# Designing a nanobody against a VapC family toxin

The target is a VapC family toxin from Pseudomonadota, part of a type II toxin-antitoxin system.

Target sequence: MERFVLDASVALSWLFRDEETPASMAIHAMTDDHRVVVPPHWFAEMANGIRQGERRERCAPGDAPAFLSLLGLLDYELSGLAPFDQFAVLLPLAREHDLTVYDAAYLHCAISQGLPLATFDQQLATAARACNVTIIGDSA

Its binding site spans helical residues Thr31, Asp32, Asp33, Phe43, Gly72 and Leu73, strand residues Met1, Arg35, Tyr76, Glu77 and Leu78, and loop residues Leu74 and Asp75. The binder is a 115-residue nanobody with three binding loops, CDR1 to CDR3, numbered sequentially along the chain.

Starting design: EVQLVESGGGLVQTGDSLRLSCAASGSTFDINNYAWFRQAPGKQRELVAKVNNQGAIKYADFAKVRFTISRDTAKQTVYLQMSSLRPEDTAVYYCAVSDWYGKYWGQGTQVTVSS

Structure prediction before any mutation:
Amino acid sequence: MERFVLDASVALSWLFRDEETPASMAIHAMTDDHRVVVPPHWFAEMANGIRQGERRERCAPGDAPAFLSLLGLLDYELSGLAPFDQFAVLLPLAREHDLTVYDAAYLHCAISQGLPLATFDQQLATAARACNVTIIGDSA
Amino acid sequence: EVQLVESGGGLVQTGDSLRLSCAASGSTFDINNYAWFRQAPGKQRELVAKVNNQGAIKYADFAKVRFTISRDTAKQTVYLQMSSLRPEDTAVYYCAVSDWYGKYWGQGTQVTVSS
Repeated sequence: MERFVLDASVALSWLFRDEETPASMAIHAMTDDHRVVVPPHWFAEMANGIRQGERRERCAPGDAPAFLSLLGLLDYELSGLAPFDQFAVLLPLAREHDLTVYDAAYLHCAISQGLPLATFDQQLATAARACNVTIIGDSA
Repeated sequence: EVQLVESGGGLVQTGDSLRLSCAASGSTFDINNYAWFRQAPGKQRELVAKVNNQGAIKYADFAKVRFTISRDTAKQTVYLQMSSLRPEDTAVYYCAVSDWYGKYWGQGTQVTVSS
């Protein structure tokens, strides 16, 4: 059972023409036989990323439906905290590593389940290494 | 508790067809994904095909032309129609299903293709 935590920014790199790299394509290929572990807010983050990409013309009209079909083929596992544990767990973790709470949720998923984390965000990657989390996509 | 029953395997000749079935039962949640994997002796398990609850399908390159995945959502059953079988398709075939919270595997069914 192979699983990894998927940062929304990595998945959005599959939509935006200027973010396609060998690393992003390699992570996309991994999703064929791995489950992607995401916090529940991931889907809102993805929807917002698609909408911002449209507003900034980083993708063509019609790219969103194809991208949504691609996202529908991923094998998701939801991993999140009870509502008030957002305050008790994620907020201190975010403070400790100078992260947003949204990024701390990815880090917490990886720590709590002993999973690698796919991210291109350097600050999140640095925090993950400090917590002994293996990073996929380290050269972005 | 989710249980998976595969059927339809067996011994066939090169060029024959087989249809595999996998029925899921005991699921508390709707199944999001159905998949077929295979494992030949001495090799790693590899994806053959998958289909999600919206009907989107992906095939491995070796399967794109010769194999067809389908499902019956009402019966929670996934099928793999295999055509033009070759000796290199000899493997144990496993079904897998997943929901938001877990992934479940069948015990496997043997497919053997003689020359």

All structures here, and all verdicts on whether binding rises, falls or holds, come from computation rather than measurement. Mutations are always in the binder, and each round is compared with the running best.

## Round 1: Y101S and K103D

Is the combined effect of Y101S and K103D on affinity enhancing, neutral or detrimental?

Result: Predicted to be strongly detrimental.

In CDR3, Tyr101 only grazes the target's Arg35 and Leu78, while Lys103 rests against Arg35 and forms a salt bridge with Asp75. The variant has no reliable pose. Placing a negative charge beside Asp75 plausibly turns attraction into repulsion, although Y101S may also contribute.

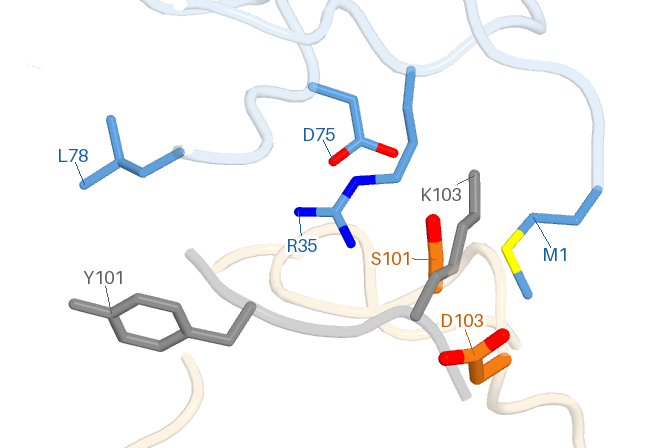
K103D and Y101S are laid onto the earlier pose near Met1, Arg35, Asp75 and Leu78, with old side chains gray, new ones orange and target residues blue. Dashes in these pictures mark polar contacts in a single prediction; a bond that most other predictions lack is treated as absent in the text.

## Round 2: A56L

Would ordering A56L give a better binder than the running best?

Result: No, the prediction is an equivalent binder.

Ala56 in CDR2 sits against the target's Leu73. Leucine keeps that contact and also reaches Ser69 and Gly72. There is apparently room for a larger side chain, but filling it earns no clear gain, so alanine stays.

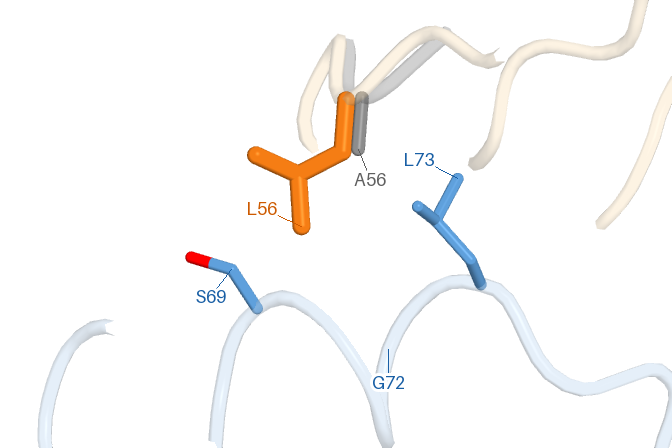
A56L is shown with the target's Ser69, Gly72 and Leu73.

## Round 3: K50R and Y101T

Is binding worse or better with K50R and Y101T?

Result: Much worse, by prediction.

Lys50 in CDR2 hydrogen-bonds to the backbone of the target's Leu73. Arginine keeps the charge but has a broader tip, while threonine removes the aromatic ring at binder position 101. No dependable pose emerges, and the two effects cannot be separated.

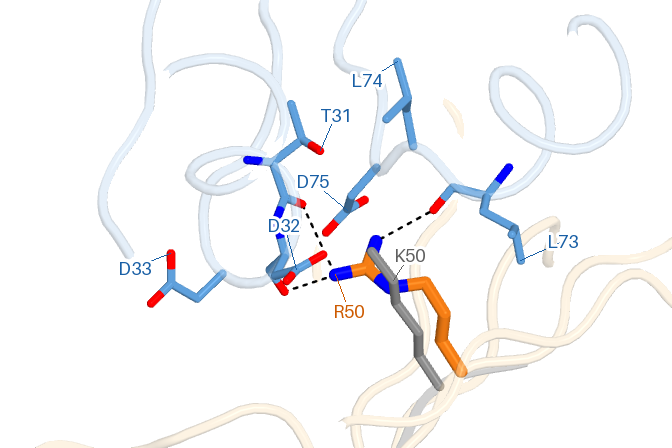
K50R is shown with the target's Thr31, Asp32, Asp33, Leu73, Leu74 and Asp75.

## Round 4: S98F

Does S98F favour or disfavour binding?

Result: It is expected to disfavour binding strongly.

Ser98 in CDR3 hydrogen-bonds to the target's Asp75. Phenylalanine cannot make that bond and probably crowds a charged group with a bulky, nonpolar ring. The variant cannot be placed with confidence.

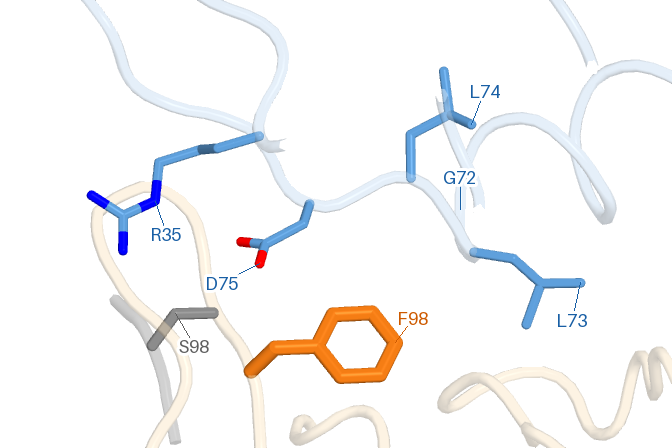
S98F is shown with the target's Arg35, Gly72, Leu73, Leu74 and Asp75.

## Round 5: K50Q and K58V

Are K50Q and K58V together enhancing, neutral or detrimental for affinity?

Result: Severely detrimental, as modelled.

Both CDR2 lysines go: Lys50, which bonds to the target's Leu73 backbone, and Lys58, which forms a salt bridge with Asp32 and leans on Leu73. No credible pose remains. Losing two positive charges near an acidic patch is a likely cause, though neither mutation is isolated.

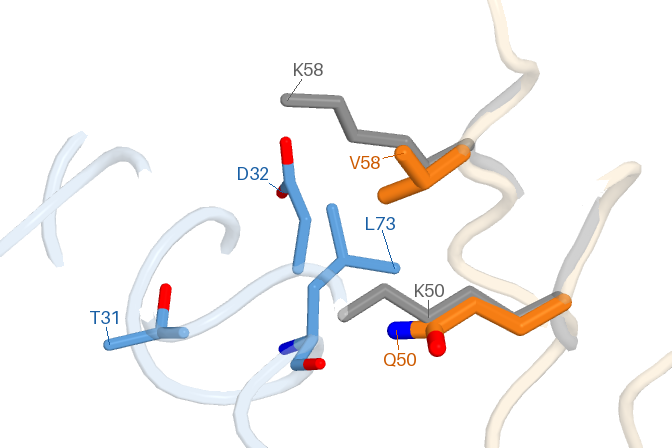
K50Q and K58V are laid onto the earlier pose beside the target's Thr31, Asp32 and Leu73.

## Round 6: I57T

Is I57T worth ordering in place of the running best?

Result: Yes, it is predicted to be a better binder.

This CDR2 position only brushes the target's Leu73, whether it holds isoleucine or threonine. Nearby, the binder's Asn52 now nestles against Gly72, while Lys58 loses its contact with Leu73. The loop may settle slightly differently, but the contacts do not clearly explain the gain. I57T is carried forward in the new running best.

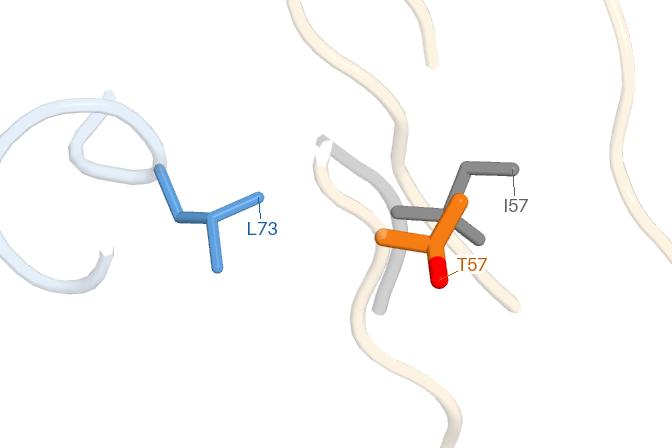
I57T is shown with the target's Leu73.

## Round 7: K58Y and W100Y

Do K58Y and W100Y make binding worse or better?

Result: Worse, according to the computation.

Tyr58 touches and hydrogen-bonds to the target's Asp32, replacing the lysine's salt bridge. In CDR3, Trp100 lies against the target's Phe43, Tyr76 and Leu78. The smaller Tyr100 keeps the last two contacts and the backbone-to-backbone hydrogen bond with Leu78, but no longer reaches Phe43. Either the lost charge pair or the reduced hydrophobic cover could account for the decline.

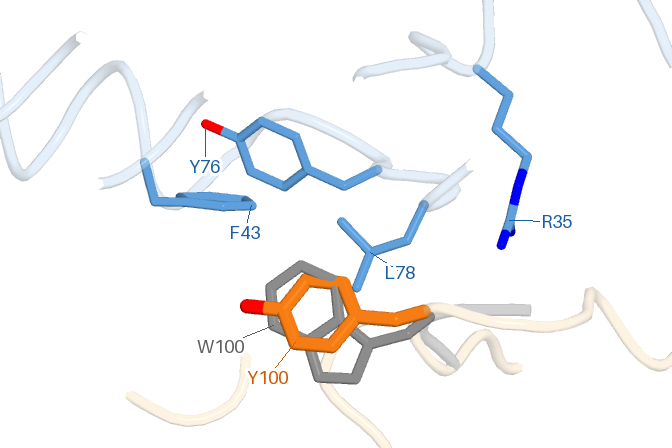
W100Y is shown with the target's Arg35, Phe43, Tyr76 and Leu78.

## Round 8: K50R and A56G

Is binding favoured or disfavoured by K50R with A56G?

Result: The prediction is that it is disfavoured.

Lys50 both bonds to and rests on the target's Leu73. Arg50 hydrogen-bonds to the backbones of Thr31, Asp32 and Leu73, but rests on Asp32 instead. Glycine at 56 all but gives up alanine's contact with Leu73, and the binder's Asn52 stops pressing on Gly72. The extra hydrogen bonds apparently do not make up for a looser fit around Gly72 and Leu73, though neither mutation can be blamed alone.

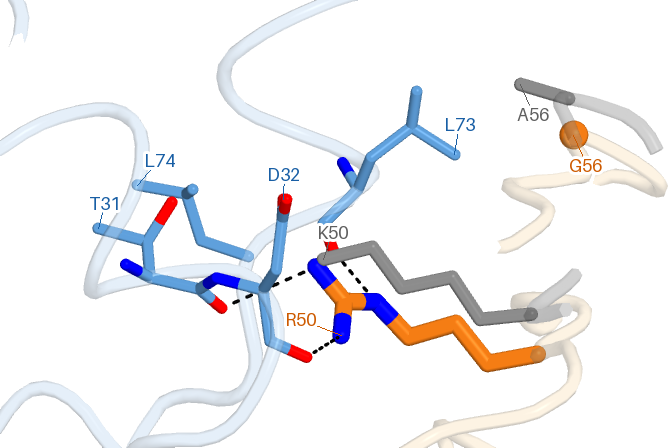
K50R and A56G are shown with the target's Thr31, Asp32, Leu73 and Leu74.

## Round 9: S98F

With Thr57 now in place, is S98F enhancing, neutral or detrimental?

Result: Its computed effect is again strongly detrimental.

The hydrogen bond from Ser98 to the target's Asp75 is forfeited, and there is no trustworthy pose. The same outcome in two backgrounds supports the inference that a small, polar side chain suits this position.

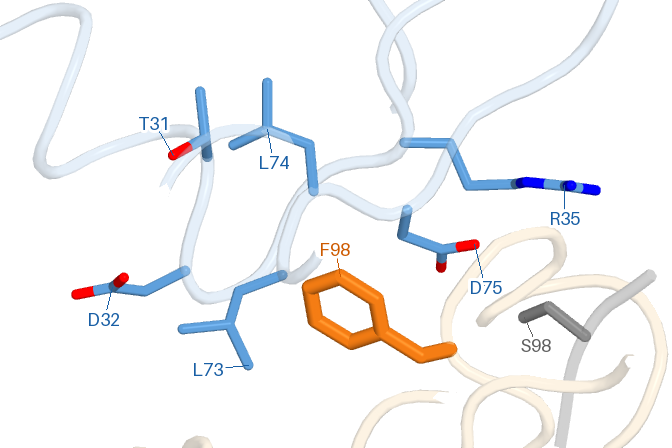
S98F is laid onto the earlier pose among the target's Thr31, Asp32, Arg35, Leu73, Leu74 and Asp75.

## Round 10: T57Y and D99I

Would ordering T57Y with D99I give a better binder?

Result: No, a far worse binder is expected.

Thr57 scarcely meets the target's Leu73, and Asp99 in CDR3 hydrogen-bonds to Arg35 through its own backbone. Isoleucine could in principle keep that bond, yet no convincing pose is found. Its branched side chain may distort the loop, or the large tyrosine may disturb CDR2.

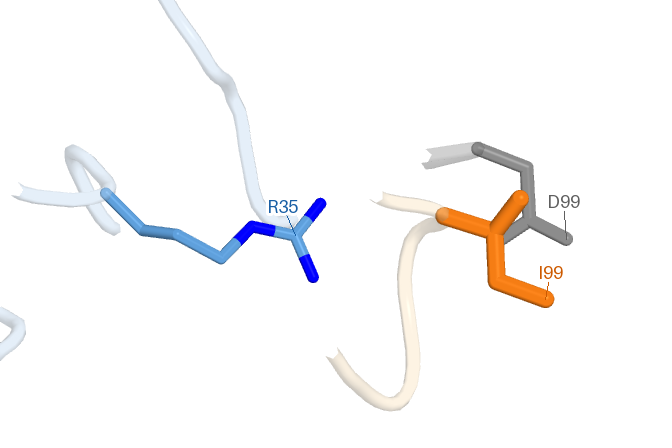
D99I is laid onto the earlier pose beside the target's Arg35.

## Round 11: N33K and A56L

Is binding worse or better after N33K and A56L?

Result: Predicted to be much worse.

Asn33 in CDR1 lies against the target's Asp75. Lys33 instead hydrogen-bonds to the backbones of Gly72 and Leu74 and touches Leu73. Leu56 adds Ser69 to alanine's Leu73 contact, while the binder's framework residue Leu47 loses touch with Asp32. Since A56L alone is neutral in round 2, before I57T, the lysine is the likelier cause, perhaps because its length shifts how the binder sits.

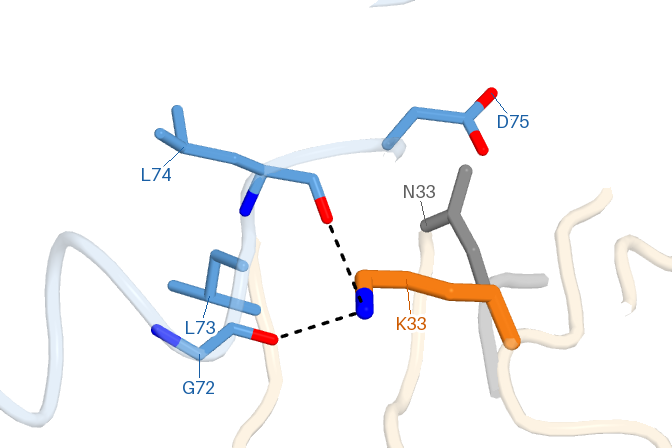
N33K is shown with the target's Gly72, Leu73, Leu74 and Asp75.

## Round 12: G102I

Does G102I work for or against binding?

Result: Heavily against it, in the model.

Gly102 in CDR3 uses its backbone to hydrogen-bond to the target's Arg35. With isoleucine, no reliable pose is obtained. A side chain that branches close to the backbone may hinder the loop shape that this bond requires.

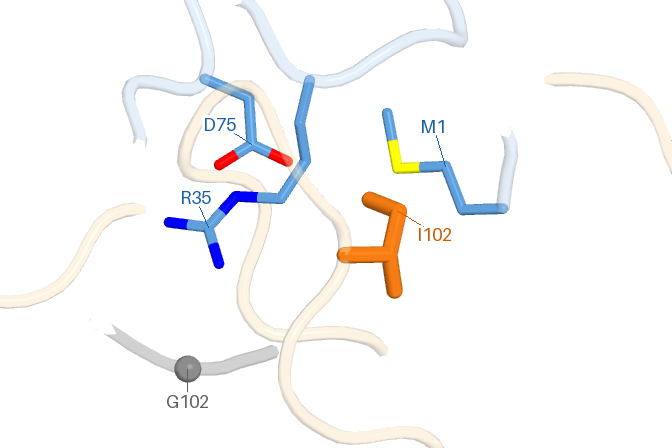
G102I is laid onto the earlier pose near the target's Met1, Arg35 and Asp75.

## Round 13: D99N and G102R

How should D99N with G102R be classed for affinity: enhancing, neutral or detrimental?

Result: Predicted to be enhancing.

Both positions keep their backbone hydrogen bonds to the target's Arg35, so the contacts do not explain the gain. The pair makes CDR3 more positive, which may suit a site bearing Asp75 and Glu77, but neither mutation can be credited separately. Position 102 evidently need not be glycine, so isoleucine's cost probably reflects its shape or nonpolar character. Both mutations join I57T in the running best.

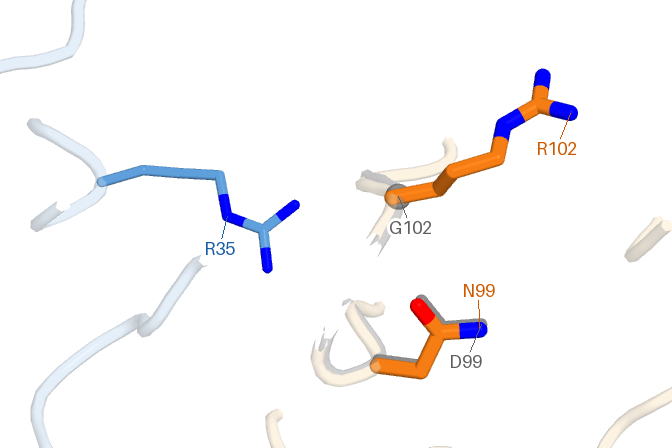
D99N and G102R are shown with the target's Arg35.

## Round 14: Y101R

Would a design with Y101R be a better binder to order?

Result: No, it is modelled as an equivalent binder.

In the running best, Tyr101 rests on the target's Leu78. Arginine gives that up and only skims Arg35 and Glu77. The ring therefore seems dispensable here, and more positive charge is not automatically helpful. Tyrosine is retained.

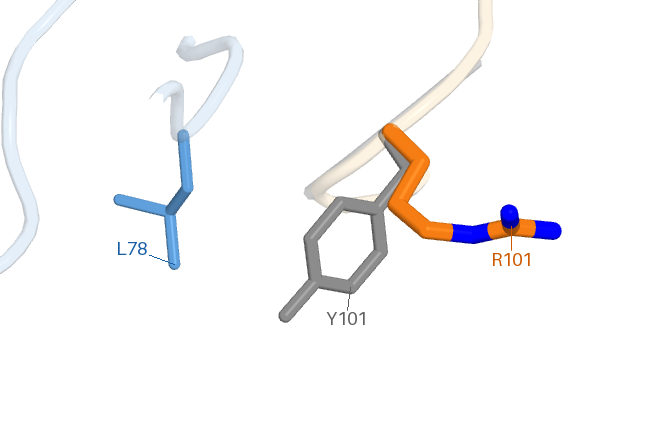
Y101R is shown with the target's Leu78.

## Round 15: K50N

Does K50N leave binding worse or better?

Result: Far worse, the computation suggests.

Asparagine is shorter than lysine and uncharged, so it probably cannot reproduce the hydrogen bond and snug contact that Lys50 makes with the target's Leu73. The variant lacks a dependable pose. This single mutation suggests that length, charge or both matter at position 50.

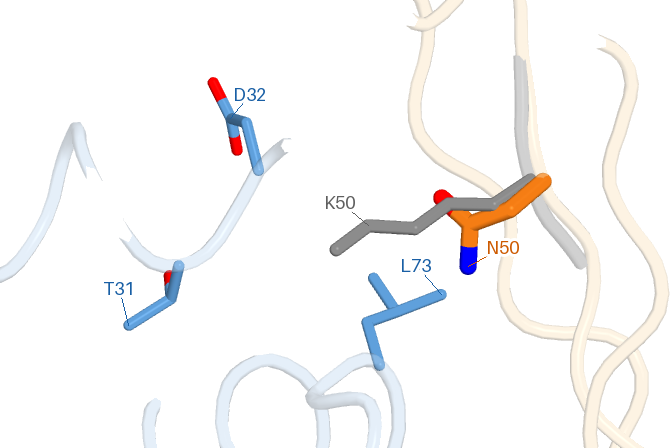
K50N is laid onto the earlier pose beside the target's Thr31, Asp32 and Leu73.

## Round 16: N33Q and N99I

Do N33Q and N99I favour or disfavour binding?

Result: They are predicted to disfavour it sharply.

Glutamine lengthens the side chain that lies against the target's Asp75, and isoleucine replaces an asparagine whose backbone bonds to Arg35. No credible pose results. Both a longer residue at 33 and isoleucine at 99 feature in earlier large losses, but always alongside another mutation, so each remains only a suspect.

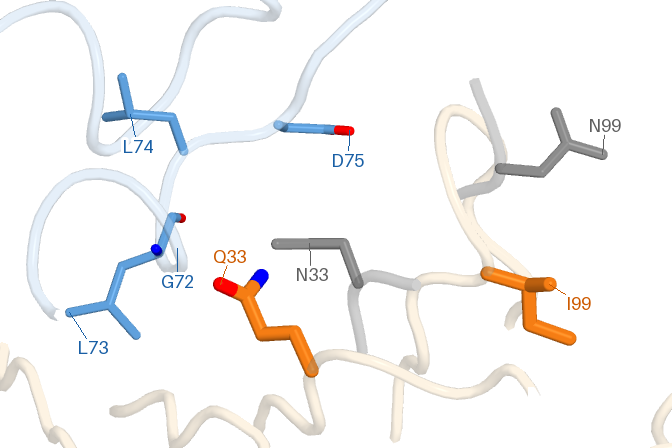
N33Q and N99I are shown with the target's Gly72, Leu73, Leu74 and Asp75.

## Round 17: K58T

Is K58T enhancing, neutral or detrimental for affinity?

Result: Expected to be strongly detrimental.

Short, neutral threonine cannot replace the salt bridge between Lys58 and the target's Asp32, and the variant cannot be confidently placed. Together with the losses that accompany valine and tyrosine here, this points to an important charge pair.

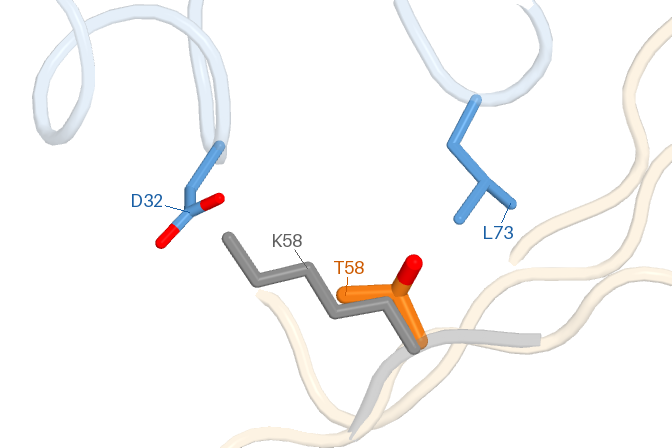
K58T is laid onto the earlier pose beside the target's Asp32 and Leu73.

## The best design

The overall best comes from round 13 and carries I57T, D99N and G102R. It is predicted to bind better than the starting design, with moderate confidence in the modelled interface.

Final design: EVQLVESGGGLVQTGDSLRLSCAASGSTFDINNYAWFRQAPGKQRELVAKVNNQGATKYADFAKVRFTISRDTAKQTVYLQMSSLRPEDTAVYYCAVSNWYRKYWGQGTQVTVSS

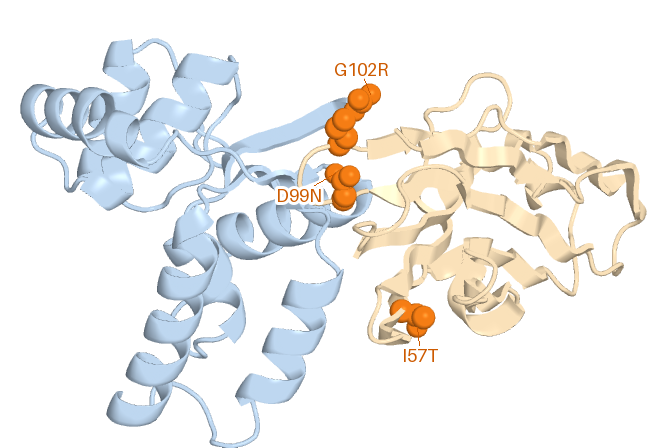
The final complex is shown with the target pale blue, the binder pale orange and the side chains that differ from the start as orange spheres.

## What this target wants from a binder

The predictions favour meeting the target's aspartates with charged or polar partners. Lys58 pairs with Asp32, while Asp75 is served by a small hydrogen-bonding Ser98, a compact Asn33 and, through a salt bridge, Lys103. The binder's framework residues Leu47 and Phe37 lie against Asp32 and Asp33, respectively.

Around the target's Gly72 and Leu73, the predictions favour a long, positive Lys50, with Asn52 bonding to the Gly72 backbone. Alanine or leucine serves at 56, and threonine is preferred to isoleucine at 57. In CDR3, the large aromatic Trp100 covers the target's Phe43, Tyr76 and Leu78. Positions 99 and 102 hold Arg35 through their backbones and do best as the asparagine and arginine pair, while 101 accepts tyrosine or arginine.

The clearest things to avoid, as predicted, are short neutral residues at 50 or 58, phenylalanine at 98 and isoleucine at 102. Paired mutations also cast doubt on longer residues at 33, isoleucine at 99, a smaller ring at 100 and a negative charge at 103. Extra contacts alone do not ensure better predicted binding.